Contacts and swaps at a nanobody interface on a Hoeflea acyl-CoA thioesterase

A histidine close to the C-terminal end of the target is the most distinctive feature of this site: its side chain and its backbone both offer hydrogen bonds, and its ring offers a surface to pack against. The target is the tol-pal system-associated acyl-CoA thioesterase from Hoeflea, and the binder is a nanobody. All structures described here were predicted, and every verdict on binding was likewise computed, from how a structure prediction model rated the interface; nothing was measured.

Target sequence: MKETLAGELAGNGHRLMQRVYYEDTDFSGVVYHARYLHFLERGRTDFLRCLGINQSELAGGDGDGLAFVVYHIDITFRAAARMDDILEIKTEPARLTGVRLVLDQKIVCNDKELIDATVTVATVDRQGRLTRMPKDTAHMFGF
Starting nanobody sequence: QVQLQESGGGLVQPGGSLRLSCAASGTSISKSSMGWYRQAPGKERELVASINFIGKTIYAESVEGRFTISRDNVKNTLYLQMNSLKPEDTAMYYCRDQTRHSWGQGTQVTVSS

Predicted starting complex, target first:
């Protein structure tokens, strides 16, 4: 029996639900803006899990020594979330340009868009050098 | 538990056609990256064709233009249409759920005059 513990593939991408907890908020009573980066990262990590791409094996196991590192984030904070809000974190591949994967991410609460982000991820080898994403891996992302 | 059952293999003459089927249970193939692989005696298993979770396809160079991968989401079945078959296509053909790393049992394709 397969059991889904977190997010799921949806459309051309992925969605993950995230409850906001007390620790995510700051003195103003809303989610501290840097916490949204953690939520986005969880969405990306769970997306890879759903695709069958095991990051721990890529980075440190018997694999080819491939790792994904964030190169650039363009993020817009449109509205705030509060404790006990249920956030929908959406991730969709936008384009692949050899050594860079561009992901569009959004955070939505009650059909209201809170966060828009464009995240550029680079693929690197064990030595930290840029390397082309393998064709099979690119295909799994939807390319 | 994902289960994959291949069928449609057999003996065919050069230039002939076969259609392989892979019935899936325990998962929806519409949300998976699915592939056909083959292994000839004494050789390593190789990717023949793949269809990703959004429906895009890739093919090994040796079969491009001759083979077509497709799926029927209603029947939860993956297909490989093999046309213009050559003796070098002789192999055991396997269905794989690439997302869940699951393999079928295989179906033999033999191309011989």
């Amino acid at each position: 029996m397969k059991e889904t513990l977190a997010g799921e593939l949806a459309g051309n991408g992925h969605r993950l639900m995230q409850r906001v907890y007390y620790e995510d908020t700051d003195f103003s009573g809303v989610v501290y803006h840097a916490r949204y980066l953690h939520f986005l990262e969880r969405g990306r990590t769970d997306f890879l899990r759903c695709l069958g791409i095991n990051q721990s094996e890529l980075a440190g196991g018997d694999g080819d020594g491939l790792a994904f590192v964030v190169y650039h984030i363009d993020i817009t904070f449109r509205a705030a979330a509060r404790m006990d809000d249920i956030l929908e974190i959406k991730t969709e591949p936008a384009r692949l340009t050899g050594v860079r994967l561009v992901l569009d991410q959004k955070i939505v609460c009650n059909d209201k868009e809170l966060i828009d982000a464009t995240v550029t991820v680079a693929t690197v080898d064990r030595q930290g050098r840029l390397t082309r994403m393998p064709k099979d891996t690119a295909h799994m992302f939807g390319f | 538990q994902v289960q994959l059952q291949e069928s449609g293999g057999g003996l065919v003459q050069p230039g002939g056609s076969l259609r392989l089927s892979c019935a899936a249970s325990g998962t929806s193939i519409s949300k998976s990256s699915m592939g056909w692989y083959r292994q000839a005696p004494g050789k390593e298993r190789e990717l023949v064709a793949s269809i990703n979770f959004i429906g895009k396809t890739i093919y090994a160079e040796s079969v491009e233009g001759r083979f077509t991968i497709s799926r029927d989401n209603v029947k939860n079945t993956l297909y490989l249409q093999m046309n213009s078959l050559k003796p070098e296509d002789t192999a055991m053909y396997y269905c794989r759920d690439q997302t869940r790393h699951s393999w079928g049992q295989g179906t033999q394709v033999t191309v011989s005059s």

Residues are numbered sequentially along each chain. The histidine is H139 of the target. In the starting design, three CDR2 residues of the nanobody met it: S50 by a side-chain hydrogen bond, N52 by hydrogen bonds from both its backbone and its side chain, and I58 by packing. Beside it, the target presented a greasy patch that included L9 and L51, bordered by loop residues G11, N12 and G142. The nanobody's F53 lay on this patch, I54 and K56 reached G142, and H101 in CDR3 bonded to the backbone of G52.

Trial 1 was F53Y, in CDR2. The phenylalanine packed on target residues L9, N12 and L51. Computed binding went up, and Y53 entered the working design. The tyrosine still packed on L9 and L51, though no longer on N12. The swap kept the aromatic ring and added a hydroxyl, which may suit a patch where greasy side chains sit next to polar backbone.

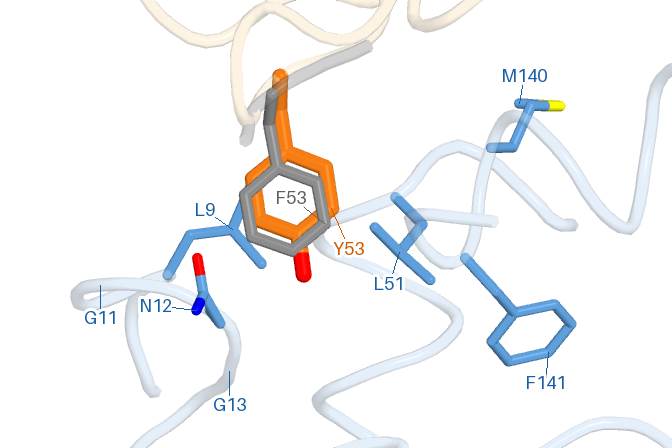
Close-up of F53Y with target residues including L9, N12 and L51; the old side chain is gray, the new one orange and the target's residues blue. Dashes in these pictures mark polar contacts in a single prediction; the text follows the consensus of the predictions, so the two can differ.

Trial 2 combined N52A/Y53T/H101L. N52 bonded to H139 through backbone and side chain, Y53 packed on L9 and L51, and H101 bonded to the backbone of G52. The trio was expected to reduce affinity greatly, and the working design was kept. The model could not place this variant with confidence, so no new contacts can be read. All three swaps removed polar or aromatic groups that had been in contact, a plausible joint cause, but their shares cannot be separated.

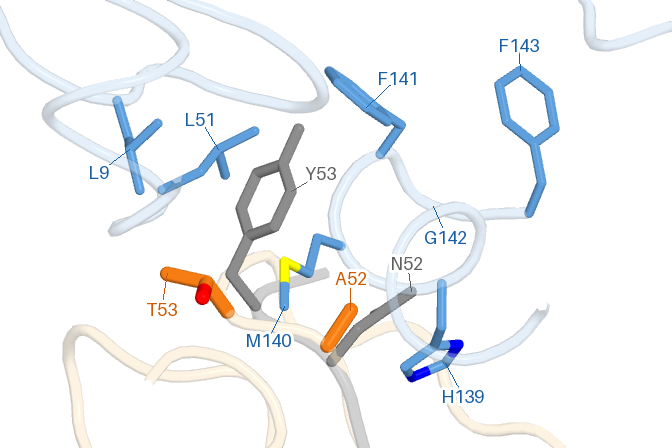
Close-up of Y53T and N52A with target residues including L9, L51 and H139.

Trial 3 was I58Y, at the CDR2 position whose isoleucine packed on H139. The variant was less likely to bind, by the model, and I58 stayed. Y58 packed on H139 just as I58 had, so the contacts do not explain the drop.

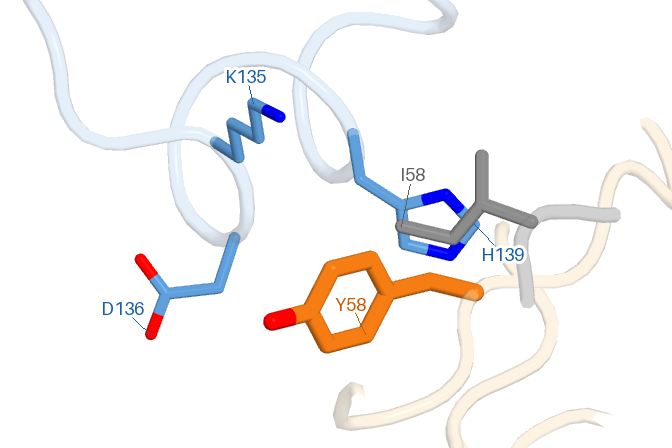
Close-up of I58Y with target residues K135, D136 and H139.

Trial 4 combined Y53N/I58L/T99S. Y53 packed on L9 and L51, I58 on H139, and T99, in CDR3, on L51. Computed binding went down, and none of the three was carried forward. N53 made only faint contact with the patch, while L58 packed on K135 and H139, and S99 gained a side-chain hydrogen bond to the backbone of L51. I54 lost its packing on G142. The loss of the aromatic ring at 53 probably mattered, but the trial does not isolate it.

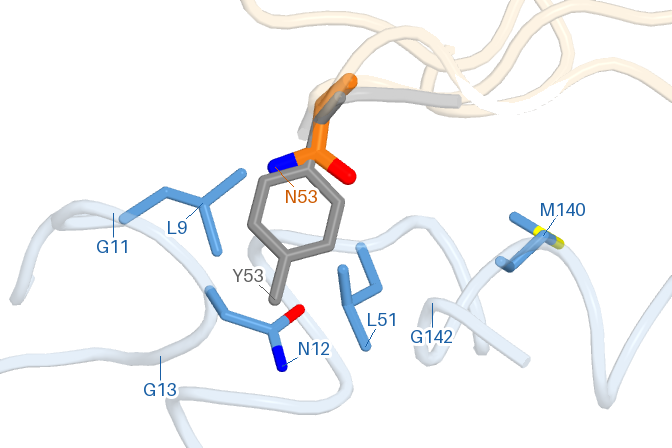
Close-up of Y53N with target residues including L9, N12, L51 and G142.

Trial 5 was Y53G, which tested the same tyrosine, still packed on L9 and L51, by itself. The glycine was expected to reduce affinity by a wide margin, and Y53 was retained. No dependable pose emerged. Glycine has no side chain to cover the greasy patch, which is the likely reason.

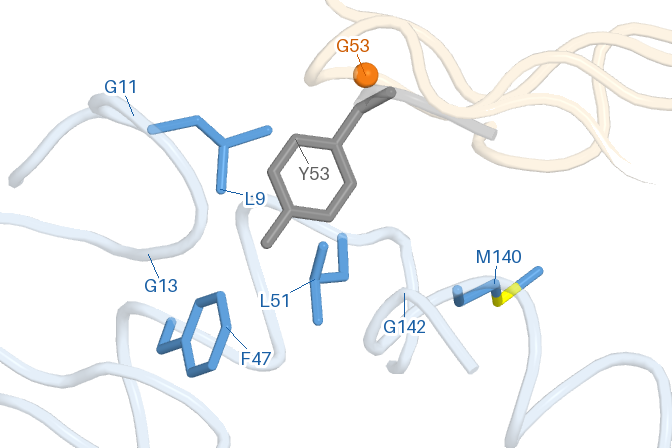
Close-up of Y53G with target residues including L9, F47, L51 and M140.

Trial 6 was H101Y, in CDR3, where the histidine's side chain bonded to the backbone of G52. By the model, the tyrosine version was less likely to bind, so H101 remained. Y101 kept that hydrogen bond and also packed on G52. Nothing in these contacts accounts for the lower result.

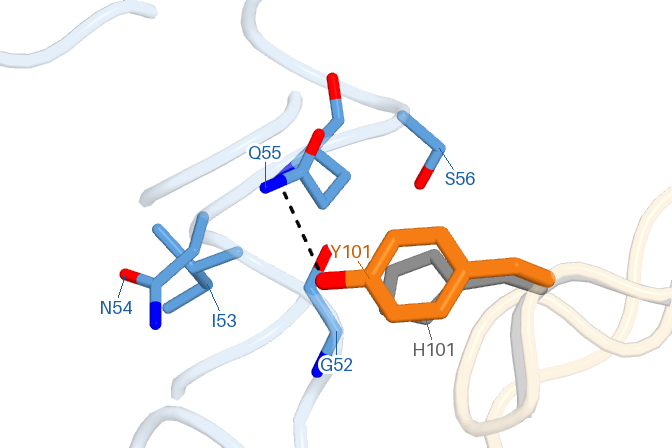
Close-up of H101Y, with the old binder laid onto the new pose, and target residues G52, I53, N54, Q55 and S56.

Trial 7 was S50E, in CDR2, where the serine's side chain bonded to H139. Computed binding fell, and the working design kept its serine. E50 still bonded to H139 and packed on it as well, so the contacts leave the drop unexplained. One possibility is that a negative charge is unwelcome in the neighborhood of the target's acidic D136.

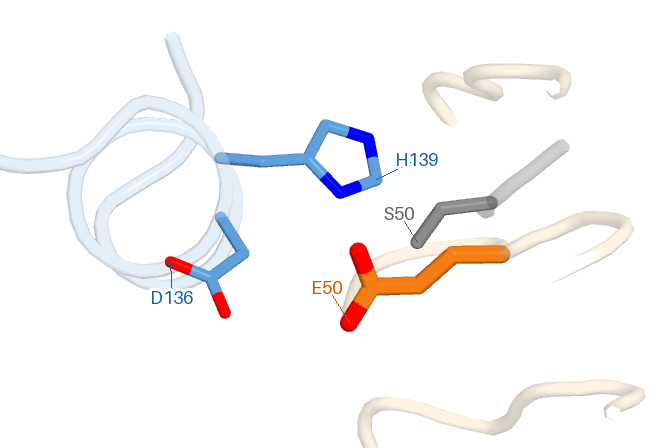
Close-up of S50E with target residues D136 and H139.

Trial 8 was I58R, returning to the isoleucine that packed on H139. This swap was expected to enhance affinity, and R58 joined the working design. The arginine packed on K135 and H139 and formed a salt bridge with D136. The pairing of opposite charges is the likely gain.

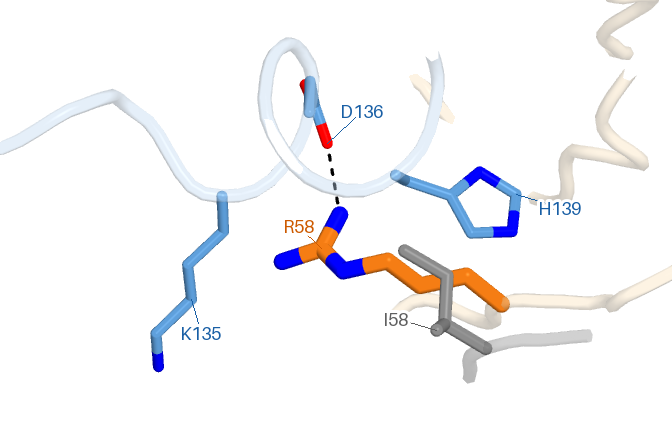
Close-up of I58R with target residues K135, D136 and H139.

Trial 9 was T99D, at the CDR3 threonine that packed on L51. The model made binding much less likely, and T99 was kept. It gave no pose worth trusting. A charged side chain facing a greasy leucine would be costly, which may be the cause.

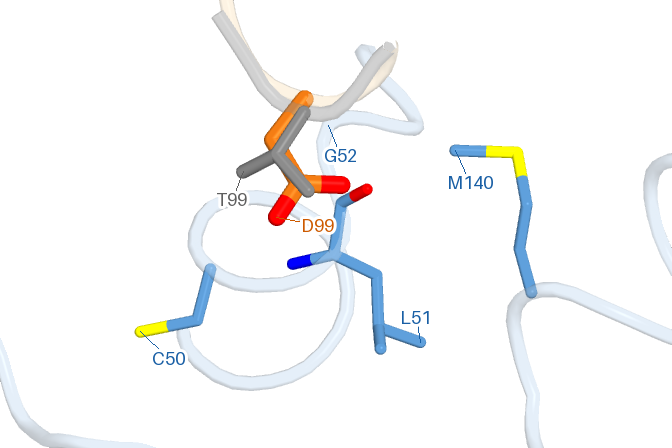
Close-up of T99D, with the variant laid onto the earlier design's pose, and target residues C50, L51, G52 and M140.

Trial 10 was S50H, at the serine bonded to H139. Computed binding dropped sharply, and S50 stayed in place. H50 bonded to H139 and packed on it, but contacts elsewhere changed: K56 lost its backbone hydrogen bond to H139, T99 moved its contacts from L51 to C50, and H101 traded its bond to the G52 backbone for packing. The larger side chain may have disturbed the fit around it.

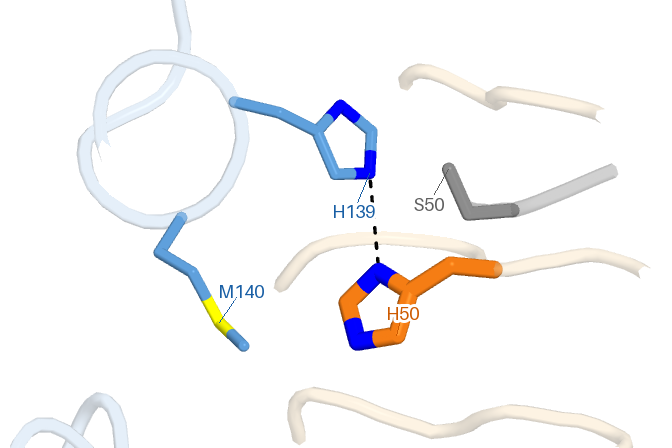
Close-up of S50H with target residues H139 and M140.

Trial 11 combined S33T/S50A/Y53W. S33, in CDR1, came only marginally near M140; S50 bonded to H139; Y53 packed on L9, N12 and L51 and bonded to the backbone of N12 and F141. Together the swaps were expected to enhance affinity, and all three were carried forward. W53 packed on L9, N12, G13, F47, L51 and F141 and bonded to the backbone of M140. T33 packed on M140, A50 kept only a slight contact with H139, and I54 no longer packed on N12. The tryptophan's larger aromatic surface is a likely contributor, though no swap was tested alone.

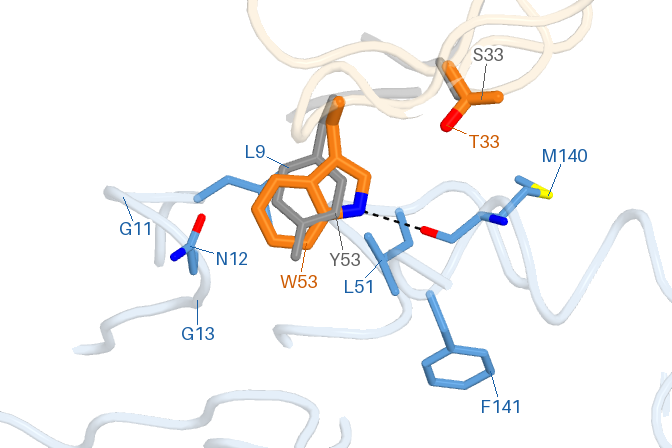
Close-up of Y53W and S33T with target residues including L9, N12, L51, M140 and F141.

Trial 12 combined A50L/N52H/I54F, all in CDR2. A50 hardly met H139, N52 packed on H139 and bonded to its backbone, and I54 packed on G142. The variant was far less likely to bind, by the model, and the working design stood. Many contacts were nonetheless gained: L50 packed on H139, H52 on H139 and G142, and F54 on G11, N12 and G142, while R96 and Q98 both reached D136. In exchange, K31 in CDR1 lost its contacts with L9, and T33 its packing on M140. Added bulk in CDR2 may have pushed CDR1 away, but the trio cannot be untangled.

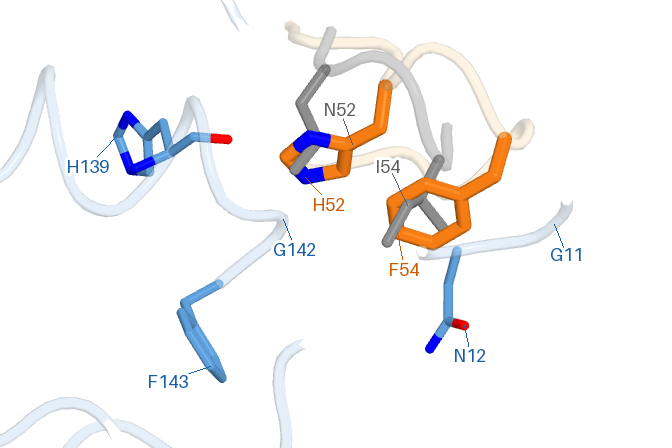
Close-up of N52H and I54F with target residues including G11, N12, H139 and G142.

Trial 13 combined T33F/N52T/W53F. T33 packed on M140, N52 packed on H139 and bonded to its backbone, and W53 covered the greasy patch and bonded to the backbone of M140. A large loss of affinity was predicted, and no swap was adopted. The pose was too uncertain to read. Phenylalanine cannot supply the hydrogen bond that tryptophan made, one possible factor among the three changes.

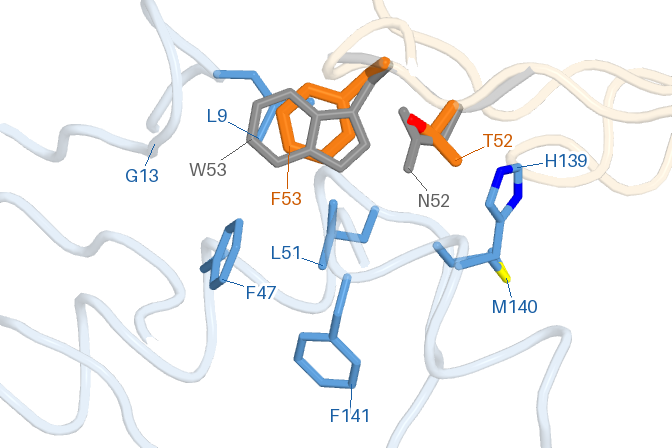
Close-up of W53F and N52T, with the variant laid onto the earlier design's pose, and target residues including L9, F47, L51 and H139.

Trial 14 was R58W, at the arginine that packed on K135 and H139 and paired with D136. Computed binding went down steeply, and R58 was retained. The model did not settle on a reliable pose. Tryptophan carries no charge to pair with D136, which probably explains much of the loss.

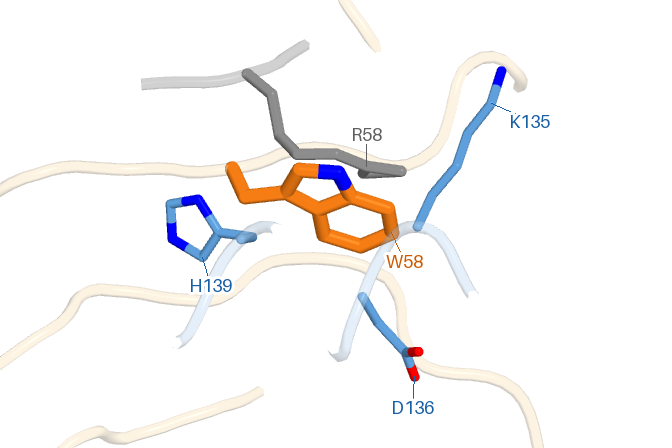
Close-up of R58W with target residues K135, D136 and H139.

Trial 15 was I54T, at the CDR2 isoleucine that packed on G142. Computed binding was essentially unchanged, and I54 was kept. T54 made only weak contact with N12 and G142, but W53 now packed on G142, which may have offset the loss.

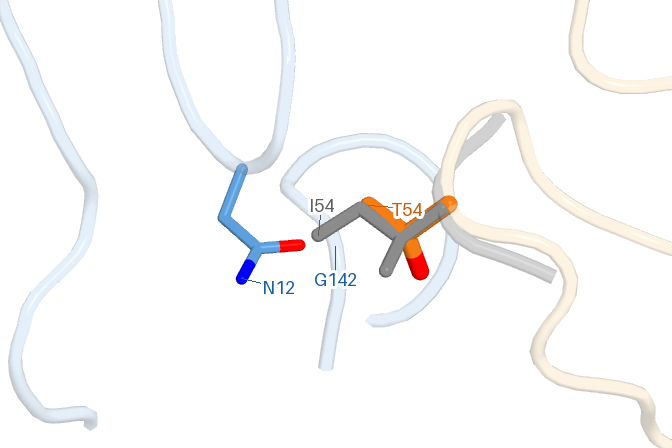
Close-up of I54T with target residues N12 and G142.

The best design overall was therefore the one standing after trial 11. It differs from the start by S33T/S50A/F53W/I58R, and its predicted binding is far better than the starting design's.

Final nanobody sequence: QVQLQESGGGLVQPGGSLRLSCAASGTSISKSTMGWYRQAPGKERELVAAINWIGKTRYAESVEGRFTISRDNVKNTLYLQMNSLKPEDTAMYYCRDQTRHSWGQGTQVTVSS

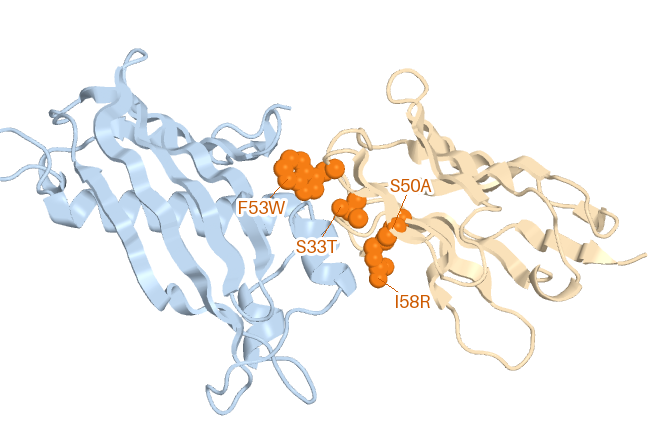
The whole final complex, with the target pale blue, the binder pale orange and the side chains that differ from the start shown as orange spheres.

For this target, the predictions favor a broad aromatic side chain at binder position 53, over L9, L51 and their neighbors. Tyrosine improved on phenylalanine and glycine was strongly disfavored, both in single swaps; tryptophan did well, but only as part of a trio. Position 58 favors arginine, which can pair with D136; tyrosine and tryptophan there each lowered the prediction. Position 50, facing H139, seems to want a small side chain: glutamate and histidine each fell short although they touched H139, and alanine sits in the best design. N52 is best left alone, since its hydrogen bonding to H139 was lost or altered only in combinations that fared far worse. In CDR3, T99 should not become aspartate, and H101 was preferred to tyrosine. Position 54 tolerated threonine, and threonine at 33 is supported only alongside other swaps. What to avoid, by these predictions, is an acid near D136 or L51, extra bulk facing H139 at position 50, and the loss of the aromatic ring at 53. More contacts did not always mean a better prediction.